# Mutating a nanobody against a HigA antitoxin

The target is a bacterial HigA family addiction module antitoxin.

Target sequence: MRISQYQLAKAINVPARRINEIVHGKRAVTPDTGLRLSRYFGLSERFWLNLQMQYDLEVTKDSLQERLDSEVKPLSCHHSKWI

Starting nanobody, with residues numbered sequentially along the chain: QVQLVESGGGLVQAGGSLRLSCAVSGRTSSILAVGWFRQAPGKEREFVATIVWSGGNTLYADSVKGRFTISRDTAKNMVFLQMNSLKIEDTALYYCAVGSPRSSPLPFLEEAYDYWGQGTQVTVSS

In silico complex, binder last:
């Protein structure tokens, strides 16, 4: 059976708006929400936070990746200056 | 762009096993997760299982936990669903789906998936 956002919110005892905002990228999975989800699915306490971190990284790369090489040089590029 | 091809569906007796395959091609560096969903006649499509690509972490629907195993071969960009102890209620069209970085971080929801295959039919008979 497909679980709805409302049914999920009820099952983990959070406001339905929280789930909706997470789905639409307006809110992160916090430690509170992550622990509730892990309890519900029988997963490790870090599972949802690790997924959120991976999501945040990829979204950030979309906006930053083109500028990253020009704005930040690796320490190895500065190596001869520091030693 | 990502393309998906499912295979391995068929007719099987209750208690039997089947292995579904999903070949993922195109821009694979953007894969966040690969999931399986299924739709029985007259029912809504439901989540079955997902695997997070970079770490290999898995999540299963309660109805298939302990009977189905999702796995991946990152070298071949393939995902598999090993289905054991099949029941008549497992009869459905099984879809492979891929989530990208812009997907929701909740991979049990269809909103987490941008690309969908055509589906492969699994029919379980008594």
């Amino acid at each position: 059976m497909r679980i709805s956002q409302y049914q999920l919110a009820k099952a983990i005892n959070v406001p339905a708006r929280r789930i909706n905002e997470i789905v639409h990228g307006k809110r992160a999975v916090t430690p509170d929400t992550g622990l509730r989800l892990s309890r519900y699915f029988g997963l490790s306490e870090r599972f949802w936070l690790n997924l959120q971190m991976q999501y945040d990284l990829e979204v950030t790369k979309d906006s930053l990746q083109e500028r990253l090489d020009s704005e930040v040089k690796p320490l190895s590029c500065h190596h001869s200056k520091w030693i | 762009q990502v393309q998906l091809v499912e295979s391995g569906g068929g007719l099987v007796q209750a208690g039997g096993s089947l292995r579904l395959s999903c070949a993922v091609s195109g821009r694979t560096s953007s894969i966040l997760a690969v999931g399986w969903f299924r739709q029985a006649p007259g029912k809504e499509r439901e989540f079955v299982a997902t695997i997070v690509w970079s770490g290999g972490n898995t999540l299963y629907a309660d109805s298939v936990k302990g009977r189905f195993t999702i796995s991946r071969d990152t070298a071949k960009n393939m995902v598999f669903l090993q289905m054991n102890s099949l029941k008549i209620e497992d009869t459905a069209l099984y879809y492979c789906a891929v989530g990208s970085p812009r997907s929701s971080p909740l991979p049990f929801l269809e909103e987490a998936y941008d690309y969908w295959g055509q589906g492969t039919q699994v029919t379980v008979s008594s």

All structures and effects on binding described here come from computer prediction, and none from a laboratory experiment.

Design 1. The first mutation is S54R in the nanobody's CDR2, where serine makes a hydrogen bond to the target's Q54. The design ranks about level with the starting sequence, which remains the parent. Arginine gives up the hydrogen bond and only grazes the target's Q54 and E58. It could in principle pair with that glutamate, but no salt bridge appears, and the serine's bond seems to be dispensable.

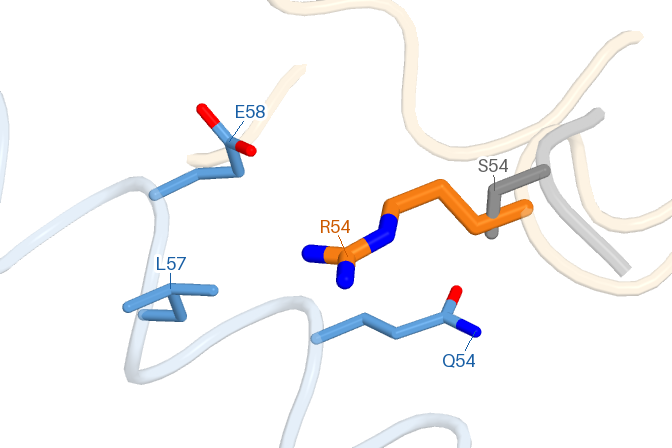
S54R beside the target's Q54, L57 and E58, with the old side chain in gray, the new one in orange and target residues in blue. Only one of the repeated predictions is pictured each time, with dashes for its possible hydrogen bonds; some don't hold up in repeat predictions, and the text doesn't count them.

Design 2. L59Y changes a CDR2 leucine that packs against the target's F41, L43 and W48. It comes out behind in the prediction and is dropped. The model cannot place this nanobody with confidence, so there are no new contacts to read. A rigid ring with a polar tip may be a poor match for a hydrophobic patch that accommodates leucine.

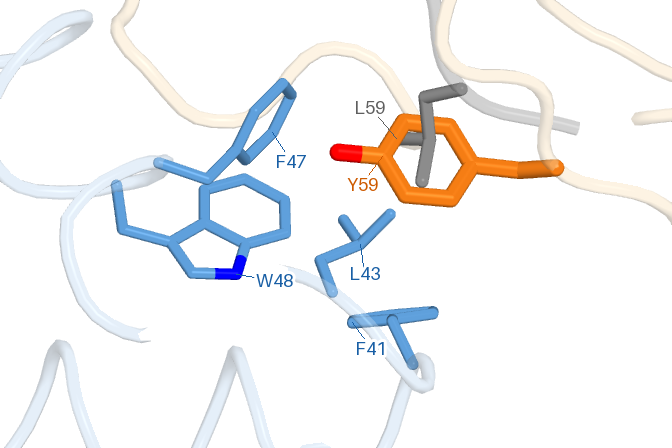
L59Y with the target's F41, L43, F47 and W48.

Design 3. S54Y/L106G replaces the hydrogen-bonding serine along with a CDR3 leucine that rests on the target's I22 and W48. The predicted effect is negative, and the parent sequence stands. No reliable complex emerges. Glycine removes a hydrophobic side chain and loosens the backbone, which makes it a plausible cause, although the tyrosine could also contribute.

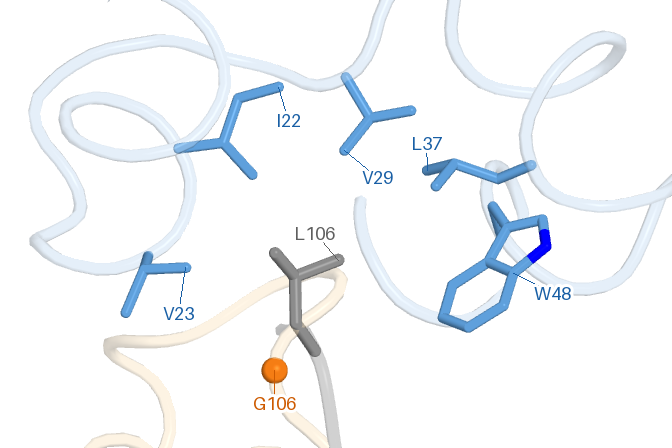
L106G with the target's I22, V23, V29, L37 and W48.

Design 4. P105A alters a CDR3 proline lying against the target's I22 and Y55. The ranking hardly moves, so proline stays. Alanine brushes the target's I22, V29, W48, L51 and Q52. Elsewhere, the nanobody's L109 picks up the target's I3, while its L59 loses the target's W48. A small nonpolar side chain appears to be enough here, even without proline's rigidity.

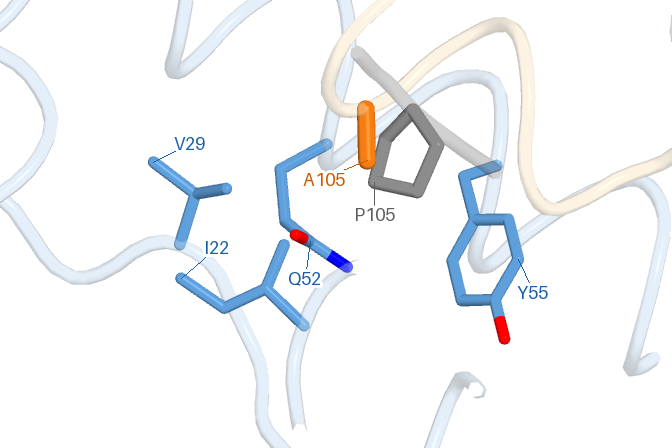
P105A among the target's I22, V29, Q52 and Y55.

Design 5. P101Y/L106N makes two changes in CDR3, where P101 packs on the target's E58 and L106 on its I22 and W48. This pair ranks worse than the parent sequence and is set aside. Its binding pose is uncertain. Asparagine would bring a polar amide to a hydrophobic surface, and losing the proline might reshape the loop. Both designs that remove L106 have fallen behind, but each carries a second mutation that could be responsible.

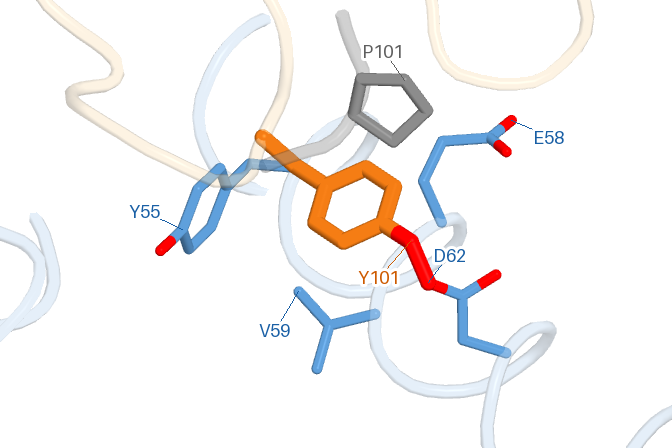
P101Y near the target's Y55, E58, V59 and D62.

Design 6. P101G/F108H swaps the same proline together with a CDR3 phenylalanine that touches the target's I3, L8, F41 and W48. The design comes out behind, and neither mutation is kept. Again the model offers no trustworthy arrangement of the two chains. Histidine may be too polar for these hydrophobic neighbours, or glycine may leave the loop too flexible, and the two effects cannot be separated.

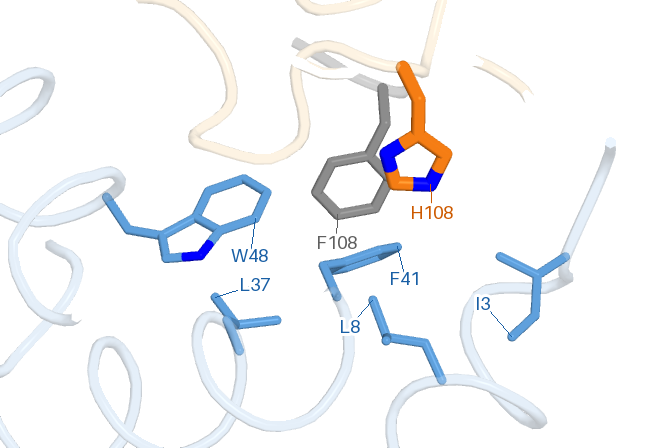
F108H with the target's I3, L8, L37, F41 and W48.

Design 7. P107S targets the CDR3 proline that sits on the target's W48 and L51. The predicted effect is neutral, leaving the parent sequence unchanged. Serine keeps only light contact with those residues, while the nanobody's F47 gains the target's M1 and its P105 gains the target's L51. The loop apparently does not need a proline here, and a small polar residue offers no advantage.

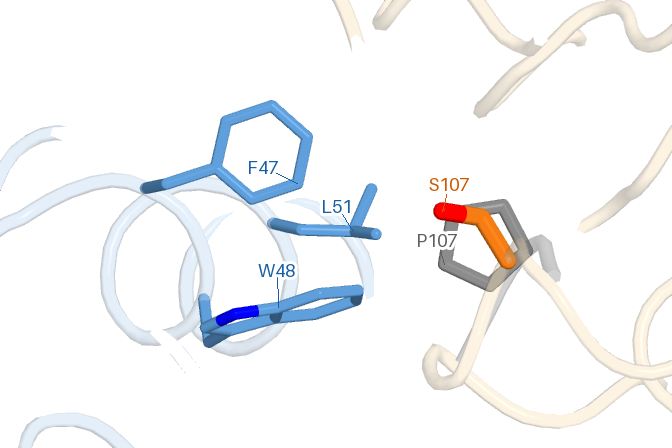
P107S next to the target's F47, W48 and L51.

Design 8. L59N returns to the leucine on the target's F41, L43 and W48. It ranks worse, so leucine is retained. The prediction does not settle on a dependable pose. Asparagine is close to leucine in size, which suggests that polarity is the trouble: its amide would give up hydrogen bonds to water and find few replacements on this patch.

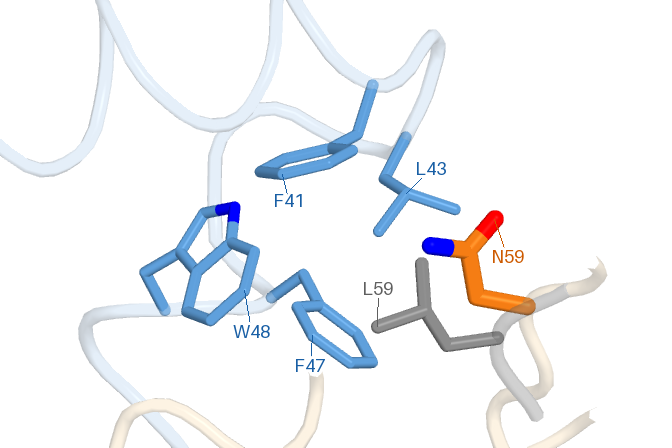
L59N with the target's F41, L43, F47 and W48.

Design 9. L59W puts tryptophan in place of that leucine, facing the target's F41, L43 and W48. Here the predicted effect is negative, and the mutation is discarded. The nanobody's placement is again in doubt. Tryptophan is largely hydrophobic but much bulkier, so taken with the tyrosine and asparagine results, it suggests that the site needs both a nonpolar side chain and a suitable shape.

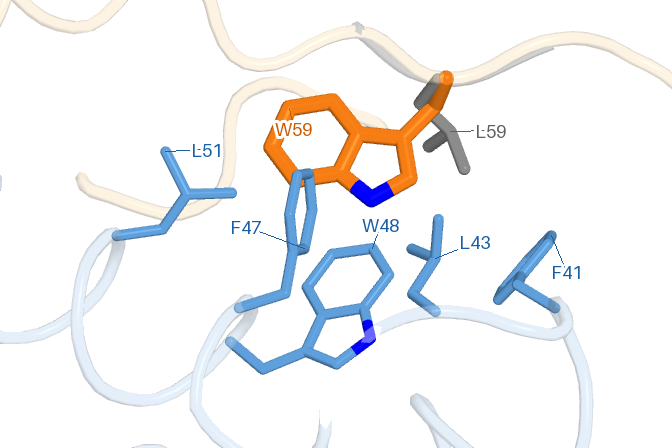
L59W laid onto the earlier design's pose, with the target's F41, L43, F47, W48 and L51.

Design 10. E111D shortens a CDR3 glutamate that packs against the target's V23. The design and the parent sequence finish about even, and glutamate stays. Aspartate holds on to the target's V23 and adds a hydrogen bond to its Q5. That bond may be worth little because both groups could bond to water instead.

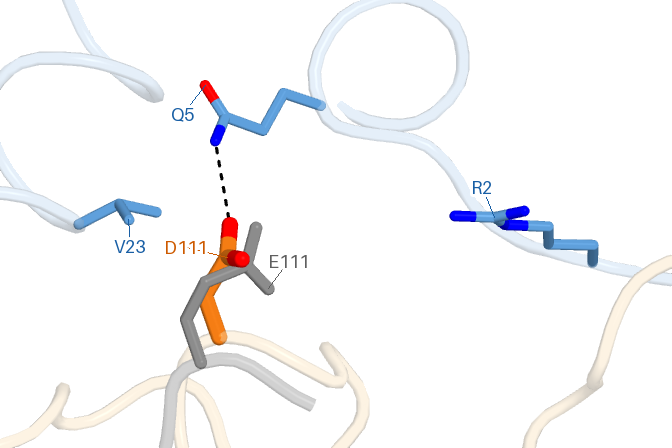
E111D beside the target's R2, Q5 and V23.

Design 11. P107I revisits the proline on the target's W48 and L51. It comes out ahead in the prediction and becomes the new parent sequence. Isoleucine keeps both contacts and extends to the target's F47, while the nanobody's P105 now meets the target's V29. Since serine made no difference at 107, the gain probably comes from covering more hydrophobic surface with a branched side chain, rather than simply from removing proline.

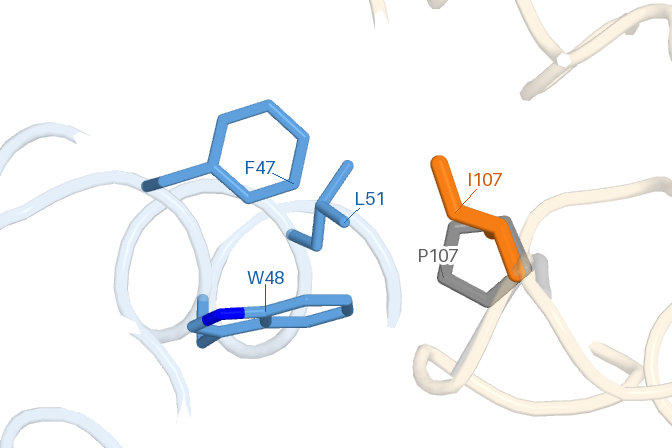
P107I against the target's F47, W48 and L51.

Design 12. R102K, made on the parent carrying P107I, changes a CDR3 arginine that forms a salt bridge with the target's D62. There is no clear change in rank, and arginine is kept. Lysine preserves the salt bridge and packs against the target's E58 and D62. Either positive side chain seems to suit this acidic stretch of helix.

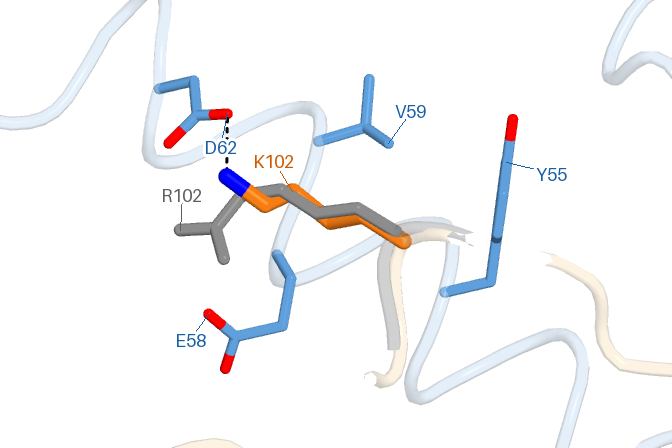
R102K with the target's Y55, E58, V59 and D62.

Design 13. L59W is now tested alongside I107, with the original leucine still packed on the target's F41, L43 and W48. It ranks far worse than the parent sequence and is rejected. As before, the model finds no convincing way to dock it. The added packing at 107 evidently does not compensate, which supports the idea that tryptophan is too bulky for this spot.

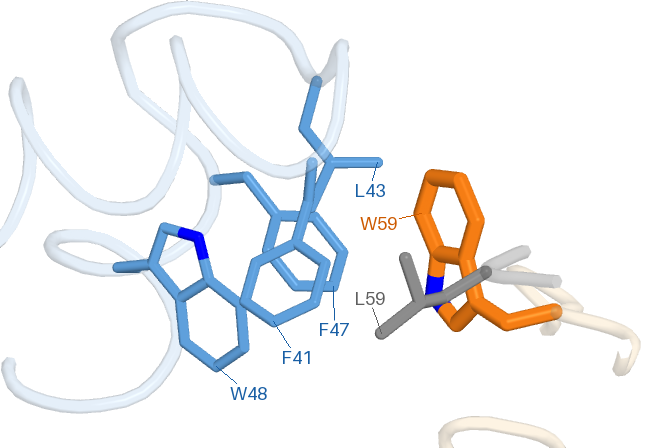
L59W with the target's F41, L43, F47 and W48.

Design 14. P105H replaces a proline that, in the current parent, contacts the target's V29, L51 and Q52. The design comes out behind, so proline remains. Histidine keeps these neighbours and even adds a hydrogen bond to the target's Q52, so the contacts alone do not explain the loss. Given that alanine was tolerated earlier, the larger polar ring may crowd the site or be costly to bury.

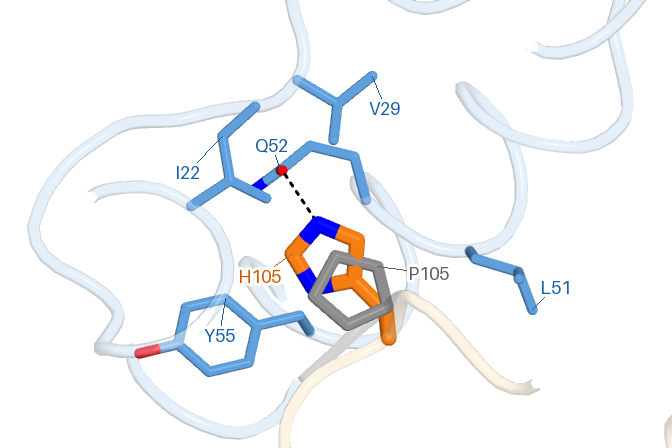
P105H among the target's I22, V29, L51, Q52 and Y55.

Design 15. L32N/R102S changes a CDR1 leucine that packs on the target's L51 and Q54, plus the arginine paired with its D62. The prediction shows little difference, and the parent sequence carries on. Asparagine just reaches the target's L51, and serine skims its Y55 and E58 with no salt bridge. Unless the mutations offset each other, neither the leucine's packing nor that charge pair contributes much.

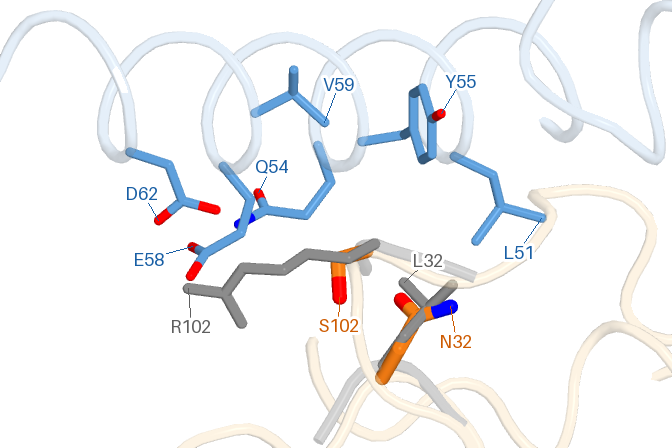
L32N/R102S with the target's L51, Q54, Y55, E58, V59 and D62.

Design 16. L32R/V52L combines a change to that leucine, on the target's L51 and Q54, with one to a CDR2 valine that also touches the target's L51. This design ranks better, and both mutations pass into the parent sequence. R32 makes only glancing contact with the leucine's former partners, whereas L52 packs on the target's F47 as well as its L51. The nanobody's P101 gains the target's Q54, and its R102 gains a salt bridge to the target's E58. Meanwhile its E46, L59 and P105 lose the target's M1, L43 and V29, respectively. The longer hydrophobic reach of L52 is an appealing explanation, but neither mutation is tested alone.

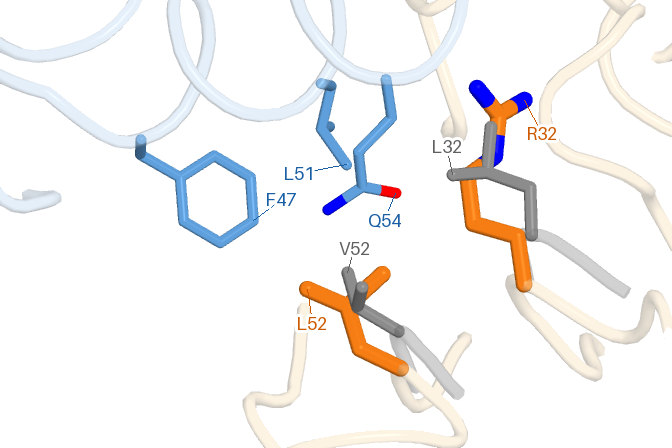
L32R/V52L with the target's F47, L51 and Q54.

Design 17. F108V shrinks the phenylalanine, which now packs on the target's L8, F41 and W48. The predicted effect is strongly positive, making this the new parent sequence. Valine holds the target's L8 and F41 but no longer reaches its W48. The nanobody's L59 regains the target's L43 and adds its F47. In the framework, E44 trades a salt bridge with the target's R2 for packing on its I3, and E46 also lets go of that arginine. A smaller side chain that is still nonpolar may let the nanobody settle more comfortably onto the hydrophobic surface.

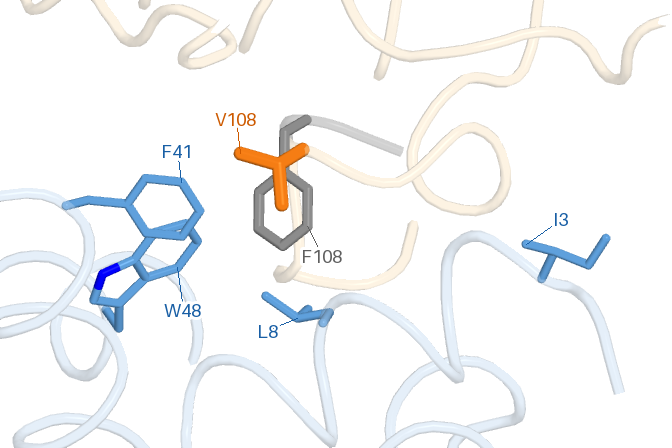
F108V with the target's I3, L8, F41 and W48.

Design 18. L109M changes the adjacent CDR3 leucine, which lies against the target's S4, Q5 and L8. It ranks about the same as the parent sequence and is not adopted. Methionine keeps those contacts and stretches to the target's V23, but the nanobody's V108 loses the target's L8. The gain and the loss may simply cancel.

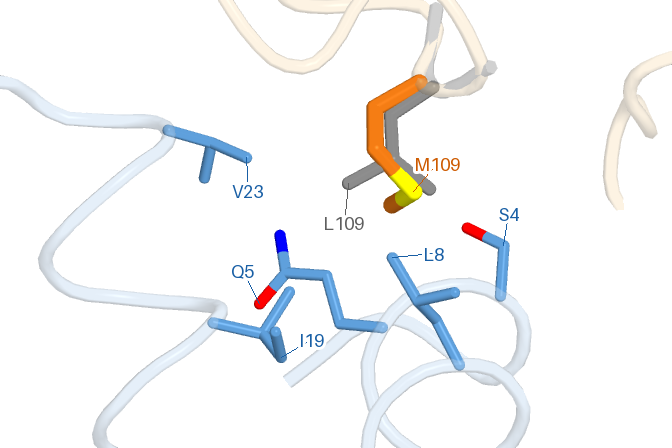
L109M beside the target's S4, Q5, L8, I19 and V23.

The best overall is design 17, which carries L32R/V52L/P107I/F108V. It ranks far better than the starting nanobody, and its interface is predicted with confidence.

Final sequence: QVQLVESGGGLVQAGGSLRLSCAVSGRTSSIRAVGWFRQAPGKEREFVATILWSGGNTLYADSVKGRFTISRDTAKNMVFLQMNSLKIEDTALYYCAVGSPRSSPLIVLEEAYDYWGQGTQVTVSS

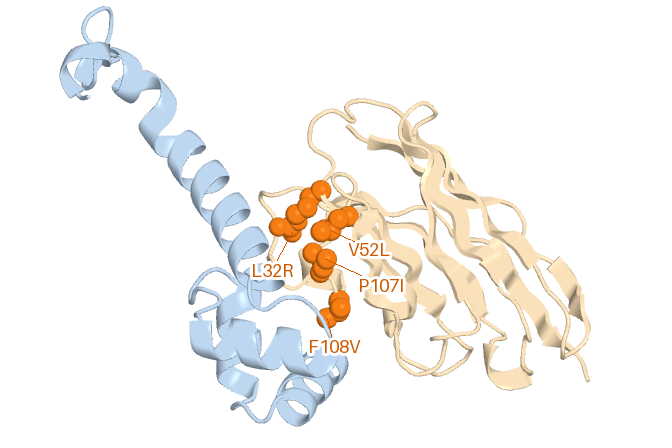
The final complex, with the target in pale blue, the nanobody in pale orange and the side chains that differ from the start as orange spheres.

For this target, the predictions favor a binder that covers the hydrophobic surface around the target's F41, F47, W48 and L51 with aliphatic side chains of moderate size. In CDR2, that means leucine at 59, and probably at 52, although V52L was only tested together with L32R. In CDR3, it means isoleucine at 107, reaching the target's F47, W48 and L51, and valine at 108, against its L8 and F41. The nanobody's L106, on the target's I19, I22 and W48, looks worth keeping, as does its P101, though the evidence for both comes from double mutants. Position 105 appears to prefer a small residue such as proline or alanine, while 109 accepts leucine or methionine.

The polar contacts seem more forgiving. In the final model, the nanobody's R102 pairs with the target's E58 and D62, and its E110 and E111 pair with the target's R2, yet the swaps tried at 102 and 111 leave the ranking about where it was. The predictions argue against aromatic or polar residues at 59, histidine at 105 and probably glycine or asparagine at 106. They also caution against assuming that an extra hydrogen bond or a bigger hydrophobic side chain will help, since the standout predicted gain comes from trimming phenylalanine to valine.